A tryptophan on a loop is the landmark of this site, with a patch of phenylalanines nearby. The target is a UpxY family transcription antiterminator from Flavobacteriaceae, and the binder is an 85-residue helical minibinder. All structures and binding changes here are computed, and none has been checked by measurement.

Target: MPWFVICTKFKSEFKVAETLENNGFEVYCPSIISTRQWSDRKKRVKTPLFNSFVFINIAENSREKVFEFINNSRYLFWLRKPAVVRDSEIEVLKEWMSNDQVDEARVSAISAGDKIIIANGNFKEQEAVVKEIGKQRMKLILPLLGFTINVKIKEIL

Starting binder: QELPEVSLLLVYILSSLFAVLHESGLDSDLAFSVGDKFAEEYMEKLEELYDLDTDPDDEEAVEKFKKAFEKFLEEMKKFVEEEQQ

Predicted complex (target, then binder):
């Protein structure tokens, strides 16, 4: 059963995910803790790791059923067809997110793939997990590349 | 009837672009137009340079991807500036 990508209105990601989950759909909306400047103090805010996106595990012929429960959303398309994400990528991301508290600052400190495991959590005790993440460490470097890309986009714009 | 696969890296890049565009004050329709242009013109090129099967220790492949993406950011900056007048 494939993983599709739902495009939501900006800042509606958690609400869409909650609505769909409450109606029996399997969804995934990973989050990160960000620090925001609030007047003269800093505030920790939970934000989606993928802005405007919610992942959904659903049969291809059932895709349109989600629109009975949510509005102002569409599927992400690639080459004029609904895009899918490999199950293995979703599984690796779920494992990474579940084992460590992740925030924007900690993501930016990742370098080589095995440092993601060793430096940031409880993965360092499992040799088999390290080897699997080693093959997929560019997937686990995704937050590092994403943080670097996000900073450069702000500098340009 | 094969469905196209996209990597989480490319989805994250598009997610980051949407966030920056929305924080810069672009309305949602313009932000989606920029994202559609990215998807149509650049995502396939970027994925060809670096995908999930590329060795992450291949510094040359990573550097090529970063350079191509930086070039895309320059083109996106020009596109956004022209739309804002």
């Amino acid at each position: 059963m494939p993983w599709f990508v739902i495009c939501t209105k900006f800042k509606s990601e958690f609400k869409v995910a909650e609505t769909l989950e409450n109606n029996g759909f399997e969804v995934y909306c990973p989050s990160i803790i960000s620090t925001r400047q609030w007047s003269d103090r800093k505030k920790r805010v939970k934000t989606p790791l993928f802005n405007s996106f919610v992942f959904i595990n659903i049969a291809e012929n059932s895709r349109e059923k989600v629109f009975e429960f949510i509005n102002n959303s569409r599927y992400l398309f690639w080459l004029r067809k609904p895009a899918v994400v490999r199950d293995s990528e979703i599984e690796v991301l779920k494992e990474w997110m579940s084992n460590d508290q992740v925030d924007e600052a900690r993501v930016s400190a990742i370098s080589a793939g095995d440092k993601i495991i060793i430096a940031n959590g409880n993965f360092k005790e499992q040799e088999a997990v390290v080897k699997e993440i080693g093959k997929q460490r560019m997937k686990l470097i995704l937050p590092l590349l994403g943080f670097t890309i996000n900073v450069k986009i702000k500098e340009i714009l | 009837q094969e469905l196209p696969e996209v990597s989480l890296l490319l989805v994250y890049i598009l997610s980051s672009l949407f966030a920056v565009l929305h924080e810069s004050g672009l309305d949602s329709d313009l932000a989606f137009s920029v994202g559609d242009k990215f998807a149509e013109e650049y995502m396939e090129k970027l994925e060809e340079l670096y995908d999930l099967d590329t060795d992450p220790d291949d510094e040359e492949a990573v550097e090529k991807f970063k350079k191509a993406f930086e070039k895309f950011l320059e083109e996106m900056k020009k596109f956004v500036e022209e739309e804002q007048q």

The binder's N-terminal loop pairs backbone to backbone with target Val84 and runs past that tryptophan, Trp78. Its first helix lies on target Phe50, Phe53 and Phe55, and its second reaches target Arg74 and Trp78. Below, replaced residues always belong to the binder, and the partners they touch belong to the target.

The first mutant combines Leu3Met, Val6Phe and Tyr12Leu. Leu3 touches Phe4, Glu60 and Val84, Val6 sits against Trp78 and Ala83, and Tyr12 rests on Phe50. The set is expected to weaken the complex, so the start remains the working design. Phe6 and Leu12 find extra partners, but the pose moves and neighbouring loop contacts slip, perhaps because a ring crowds position 6.

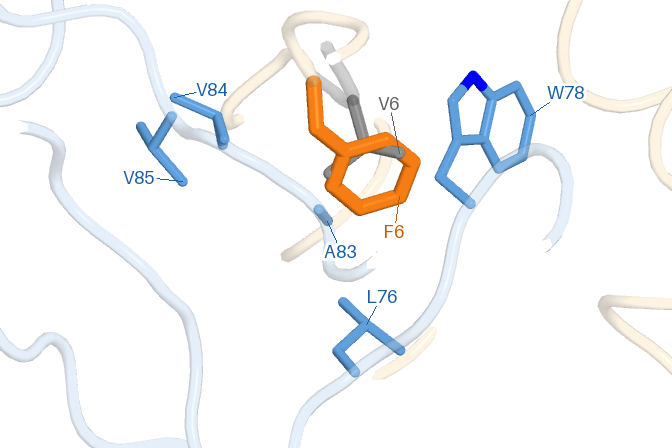
Val6Phe beside target Trp78, Ala83 and Val84, with the old side chain gray, the new one orange and target residues blue. Each close-up shows one of several predicted models, with close polar atoms joined by dashes; the text counts only contacts that most of the models share.

Next come Gly35Leu and Met43Gln in the second helix, where Gly35 has no steady partner and Met43 leans on Trp78. Affinity will probably increase, and both are carried forward. Gln43 touches Trp78 and Leu79, Leu35 grazes Leu76, and binder Leu14 gains Trp78. Better packing around the tryptophan is a plausible cause.

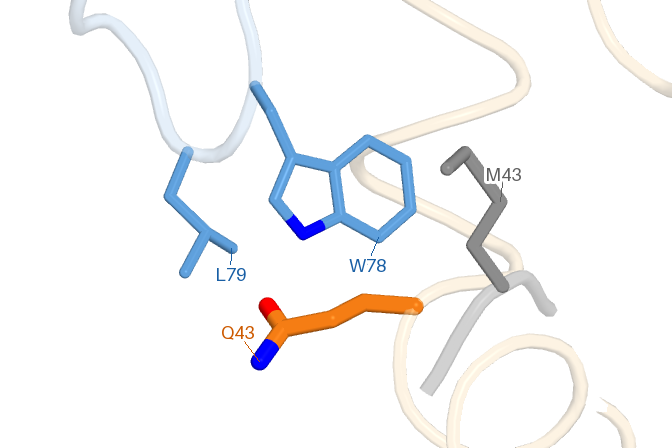
Met43Gln near target Trp78 and Leu79, with the old binder laid onto the new pose.

Leu14Tyr and Phe32Leu follow. Leu14 nestles among Phe53, Leu76 and Trp78, while Phe32 covers Cys7, Thr8 and Arg74. The target is predicted to be bound less well than by the working design. Tyr14 keeps the same partners and Leu32 loses Thr8. A hydroxyl in greasy surroundings or the smaller residue at 32 could be responsible.

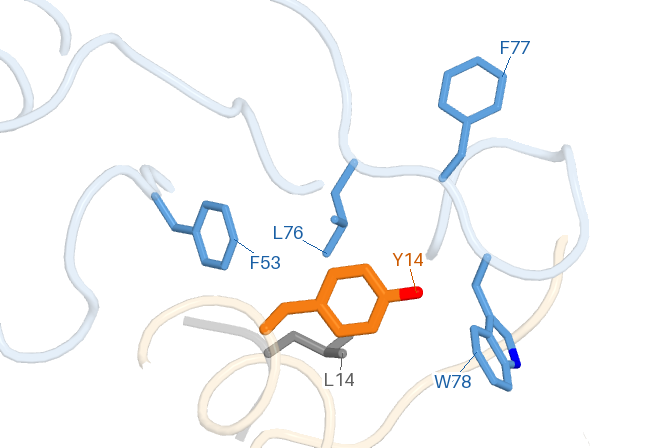
Leu14Tyr among target Phe53, Leu76 and Trp78.

Take Tyr12Arg, Glu40Trp and Phe65Tyr. Tyr12 now touches Phe50 and Gly146, Glu40 pairs with Arg80, and Phe65 has no steady contact. The computed call is worse. Arg12 hydrogen-bonds to the Leu145 backbone and Tyr65 reaches Ile110, but Trp40 gives up the salt bridge. That loss, or a charge beside Phe50, may outweigh the gains.

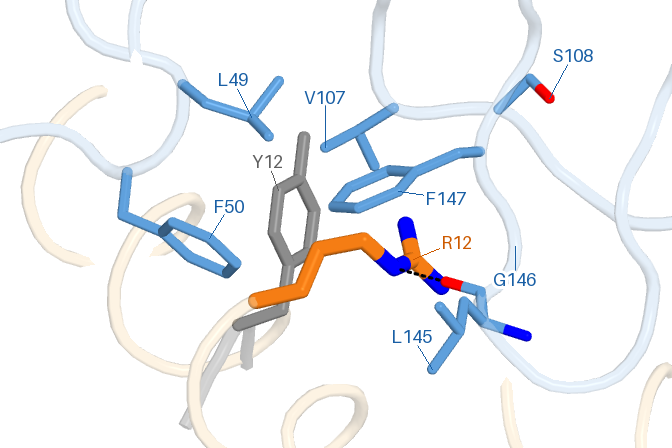
Tyr12Arg near target Phe50, Leu145 and Gly146.

Another mutant carries Leu14Pro, Ser16Ile and Leu46Ile. Leu14 and Leu46 both touch Trp78, and Ser16 has no regular partner. In the model it falls far short of the working design. Pro14 retains only Phe53, while Ile46 stays on Trp78. Proline is the likely culprit, since it removes packing and disrupts a helix's backbone hydrogen bonding.

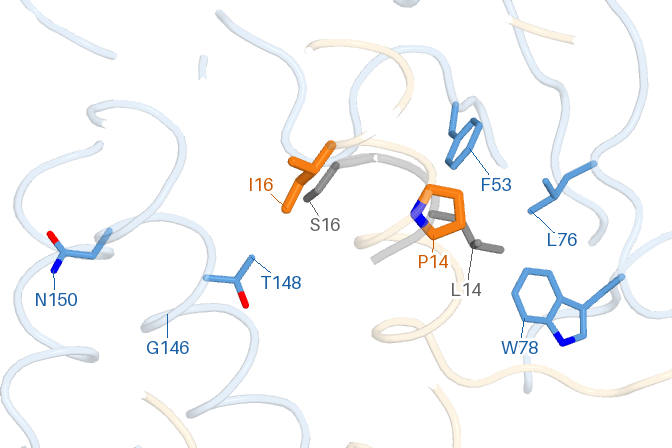
Leu14Pro and Ser16Ile, with target Phe53, Leu76, Trp78 and Asn150.

Val11Leu and Phe18Met both alter the first helix. Val11 sits on the three phenylalanines, and Phe18 on Ser52. Predicted binding is flat, and neither is kept. Leu11 adds Val5 and Met18 adds Phe53, but binder Leu8 and Leu14 each lose a partner, so the changes may cancel.

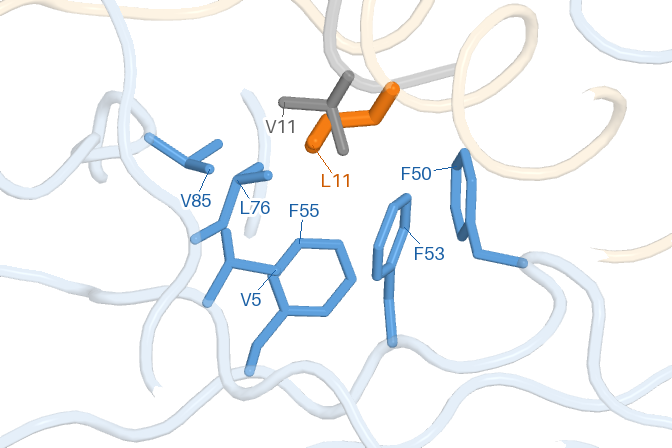
Val11Leu against target Val5, Phe50, Phe53 and Phe55.

Then come Ser16Asn and Ser28Ala, where only Ser28 has a steady partner, Lys9. The pair is expected to leave the complex essentially unchanged and is set aside. Asn16 brushes Asn51 and Ala28 lets go of Lys9, suggesting that these contacts count for little in this pose.

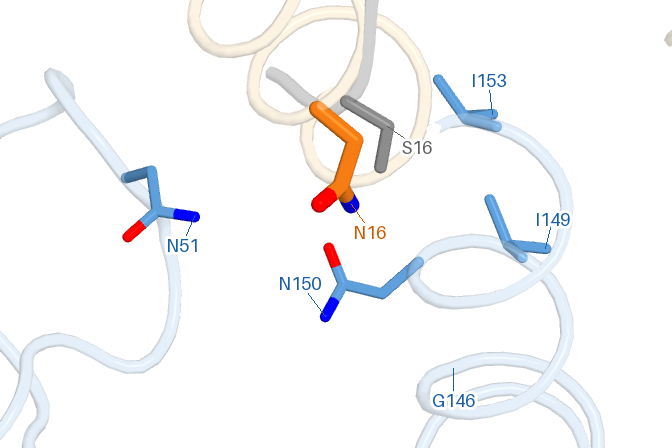
Ser16Asn near target Asn51 and Asn150.

Consider Gln1Glu, Val11Tyr and Asp36Val. Gln1 skims Lys81, Val11 occupies the phenylalanine patch, and Asp36 pairs with Arg74. Affinity will probably drop sharply. Tyr11 reaches the Val84 backbone, but binder Val6 and Leu14 lose packing, as though the ring wedges the surfaces apart. Val36 also forfeits the salt bridge.

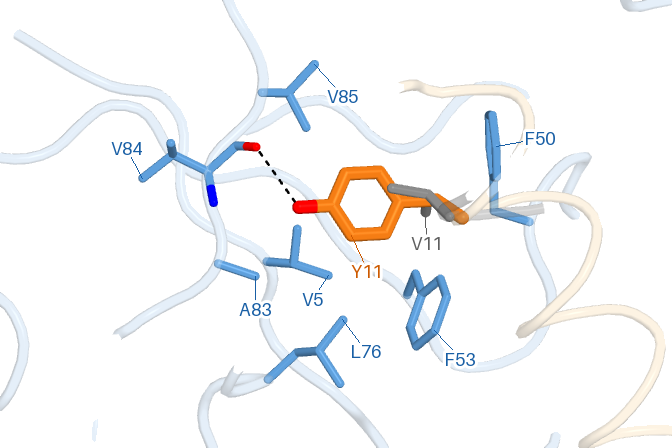
Val11Tyr among target Phe50, Phe53, Leu76 and Val84.

Val6Tyr, Asp36Tyr and Glu40Asp change the residue against Trp78 and Ala83, plus the partners of Arg74 and Arg80. The model has the target bound less well. Asp40 keeps its bridge, and Tyr36 trades Arg74 for Leu76 and Phe77. Binder Pro4 loses its backbone bond to Val84, again hinting that a ring at 6 unsettles the loop.

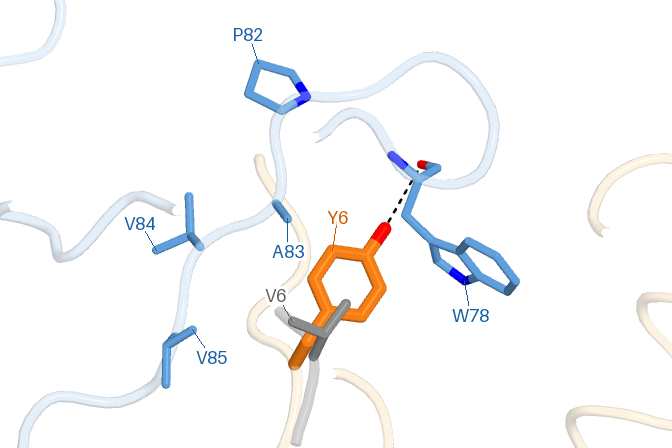
Val6Tyr beside target Trp78, Ala83 and Val84.

Phe18Thr and Val20Ile replace a residue on Ser52 and one without a steady partner. The predicted call is no real difference, so the working design stands. Thr18 touches Phe53 and hydrogen-bonds to the Asn51 backbone, which may make up for the lost ring. Ile20 finds no partner.

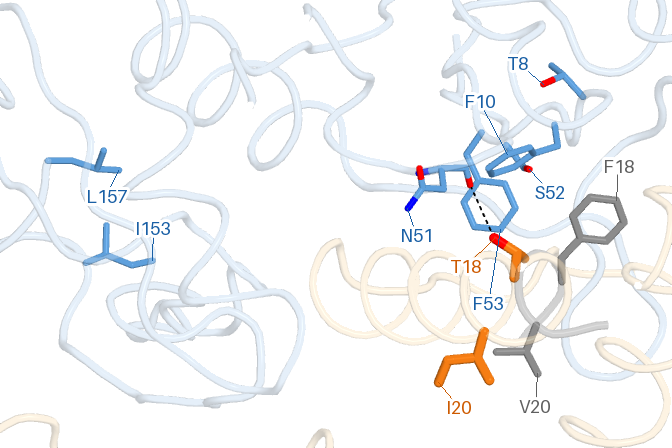
Phe18Thr and Val20Ile, with target Asn51, Ser52, Phe53 and Leu157.

Now try Pro4Val, Phe32Trp and Phe65Tyr. Pro4 lies against Trp78, Lys81 and Pro82, Phe32 covers Cys7, Thr8 and Arg74, and Phe65 is unengaged. This mutant is computed to match the working design and is not kept. Val4 adds a backbone bond to Pro82, possibly offset by Trp32 losing Thr8.

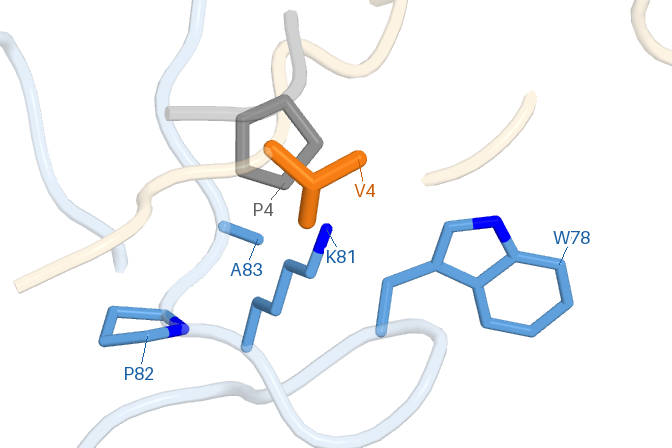
Pro4Val beside target Trp78, Lys81 and Pro82.

Pro4Gly, Leu14Phe and Phe18Met revisit the same proline, the leucine among Phe53, Leu76 and Trp78, and the ring on Ser52. Predicted binding goes up, and this becomes the working design. Gly4 sheds its packing but bonds to both the Pro82 and Val84 backbones, as glycine has the amide hydrogen that proline lacks. Phe14 keeps the leucine's partners without tyrosine's hydroxyl, and Met18 adds Phe10. Any of the three may contribute.

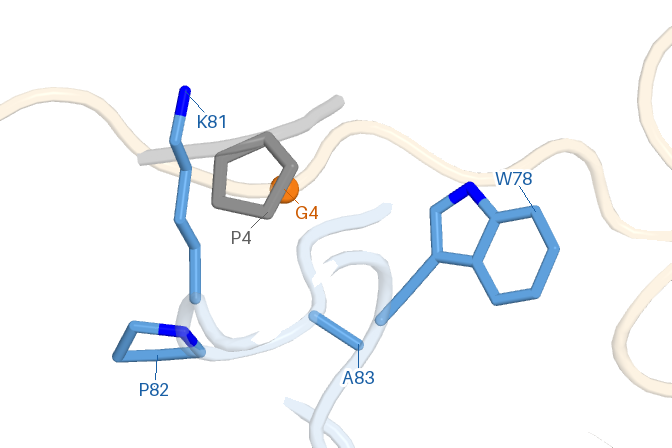
Pro4Gly beside target Trp78, Lys81 and Pro82.

Leu3Val, Val6Leu and Leu35Val are all aliphatic swaps. Leu3 touches Pro2, Phe4, Pro82 and Val84, Val6 touches Trp78 and Ala83, and Leu35 grazes Phe53 and Leu76. The complex is expected to be about as strong, and none is retained. Leu6 preserves the valine's contacts, and those shed by Val3 and Val35 appear dispensable.

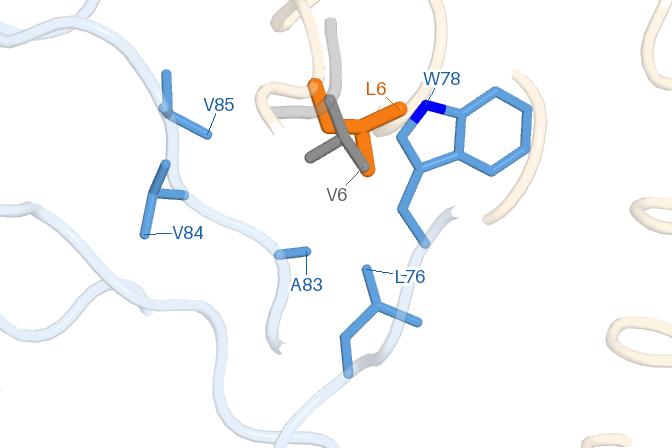
Val6Leu near target Leu76, Trp78 and Ala83.

In Glu2Gln, Ala19Asn and Glu70Asp, the old residues respectively touch Lys81, skim Asn51 and form a salt bridge with Lys152. Affinity will probably stay put, so the working design is unchanged. Asn19 hydrogen-bonds to Asn51 while the shorter Asp70 loses Lys152, perhaps an even trade.

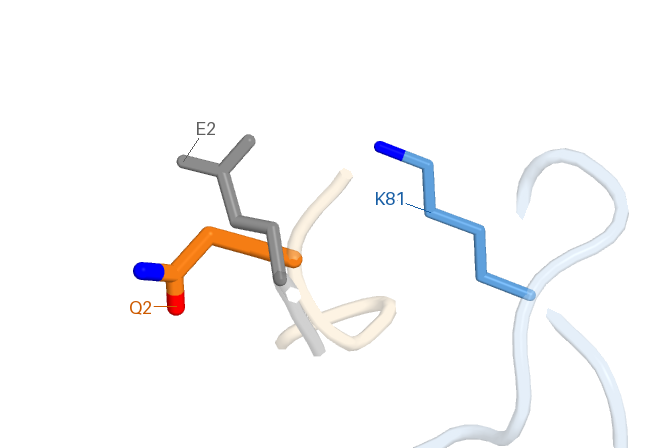
Glu2Gln beside target Lys81.

Val6Leu returns with Leu52Glu and Lys66Arg. Val6 lies against Trp78 and Ala83, and the other two lack steady partners. The target is predicted to be bound better, and all three are carried forward. Glu52 forms salt bridges with Arg86 and Arg137, Arg66 brushes Leu144 and Thr148, and Leu6 keeps the same partners. The new charge pairing is the most tempting explanation, though it is not tested alone.

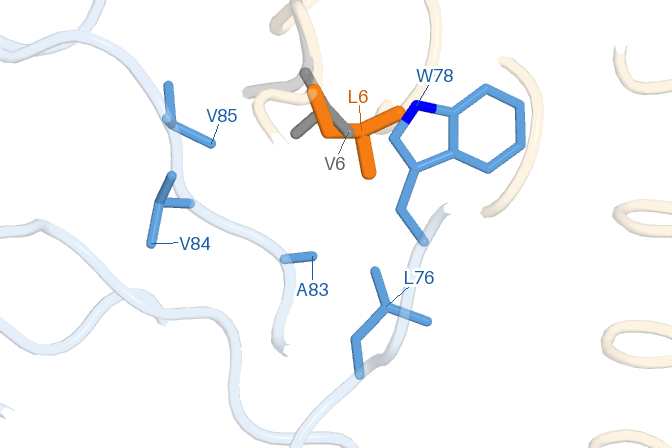
Val6Leu beside target Trp78, Ala83 and Val84.

Next are Leu9Met, Tyr12Phe and Leu46Ile. Leu9 touches Ile141, Tyr12 now spans Phe50, Leu145 and Ile149, and Leu46 meets Trp78. The computed call is worse. Met9 and Ile46 keep their partners, but Phe12 holds only Phe50 and binder Leu10 loses Trp78. Tyrosine's particular fit may matter, although the other replacements cloud that reading.

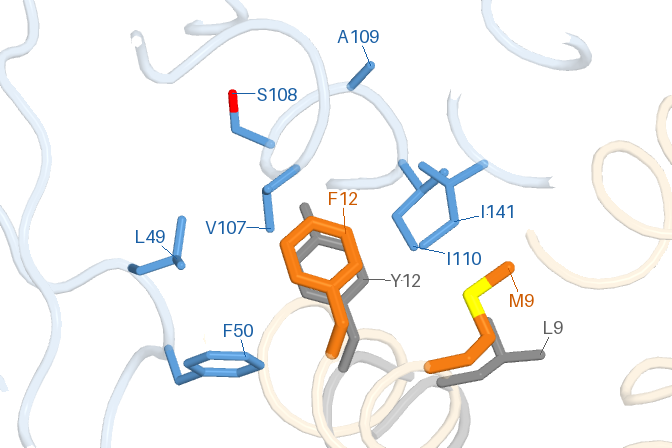
Tyr12Phe and Leu9Met, with target Leu49, Phe50 and Ile141.

Leu6Glu, Met18Asn and Ser28Gln make another mutant. Leu6 packs against Trp78 and Ala83 and bonds to the Val84 backbone, Met18 touches Phe10 and Ser52, and Ser28 touches Lys9 and hydrogen-bonds to the Phe10 backbone. It is predicted to underperform the working design by a wide margin. Glu6 loses its packing on Trp78 and Ala83 along with its backbone bond, and both Asn18 and Gln28 lose Phe10. A charge in a nonpolar spot probably pulls the loop out of place.

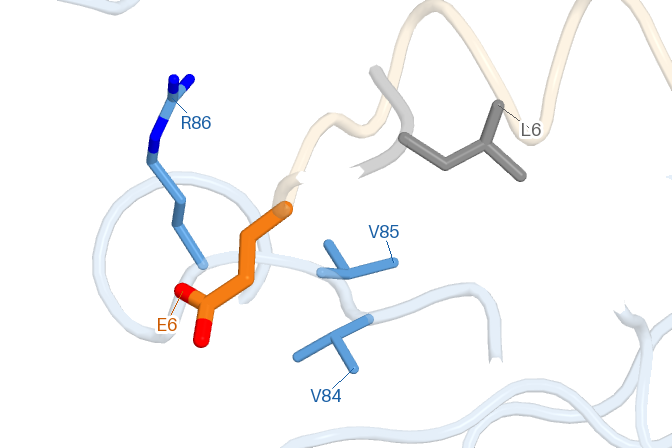
Leu6Glu near target Val84, Val85 and Arg86, with the old binder laid onto the new pose.

The best design overall carries Pro4Gly, Val6Leu, Leu14Phe, Phe18Met, Gly35Leu, Met43Gln, Leu52Glu and Lys66Arg. It is predicted to bind far better than the start, with a confidently modelled interface.

Final binder: QELGELSLLLVYIFSSLMAVLHESGLDSDLAFSVLDKFAEEYQEKLEELYDEDTDPDDEEAVEKFRKAFEKFLEEMKKFVEEEQQ

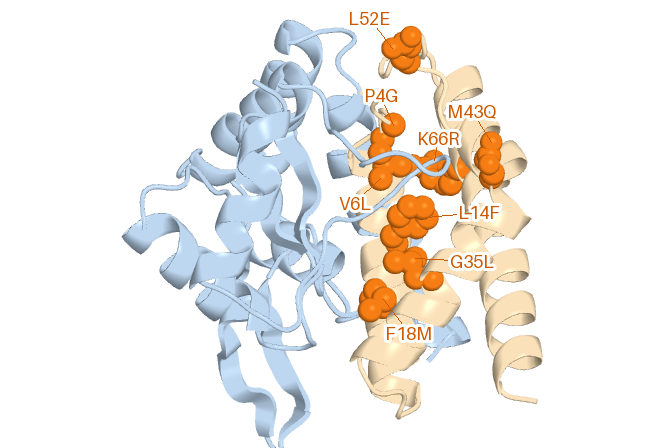
The final complex, with the target pale blue, the binder pale orange and side chains that differ from the start as orange spheres.

Since replacements always come in groups, the lessons for single positions are inferences. The predictions favor a loop that pairs with the backbone of target Pro82 and Val84, with glycine at binder position 4 and valine or leucine at 6. On the target's phenylalanine patch they favor aliphatic residues at 8 and 11, with tyrosine kept at 12. Target Trp78 suits a surround of phenylalanine at 14, glutamine at 43 and leucine at 46. Acidic residues at 36, 40 and 52 complement target Arg74, Arg80 and the Arg86/Arg137 pair. The predictions disfavor rings or glutamate at 6, tyrosine at 11, tyrosine or proline at 14, and giving up the acids at 36 and 40.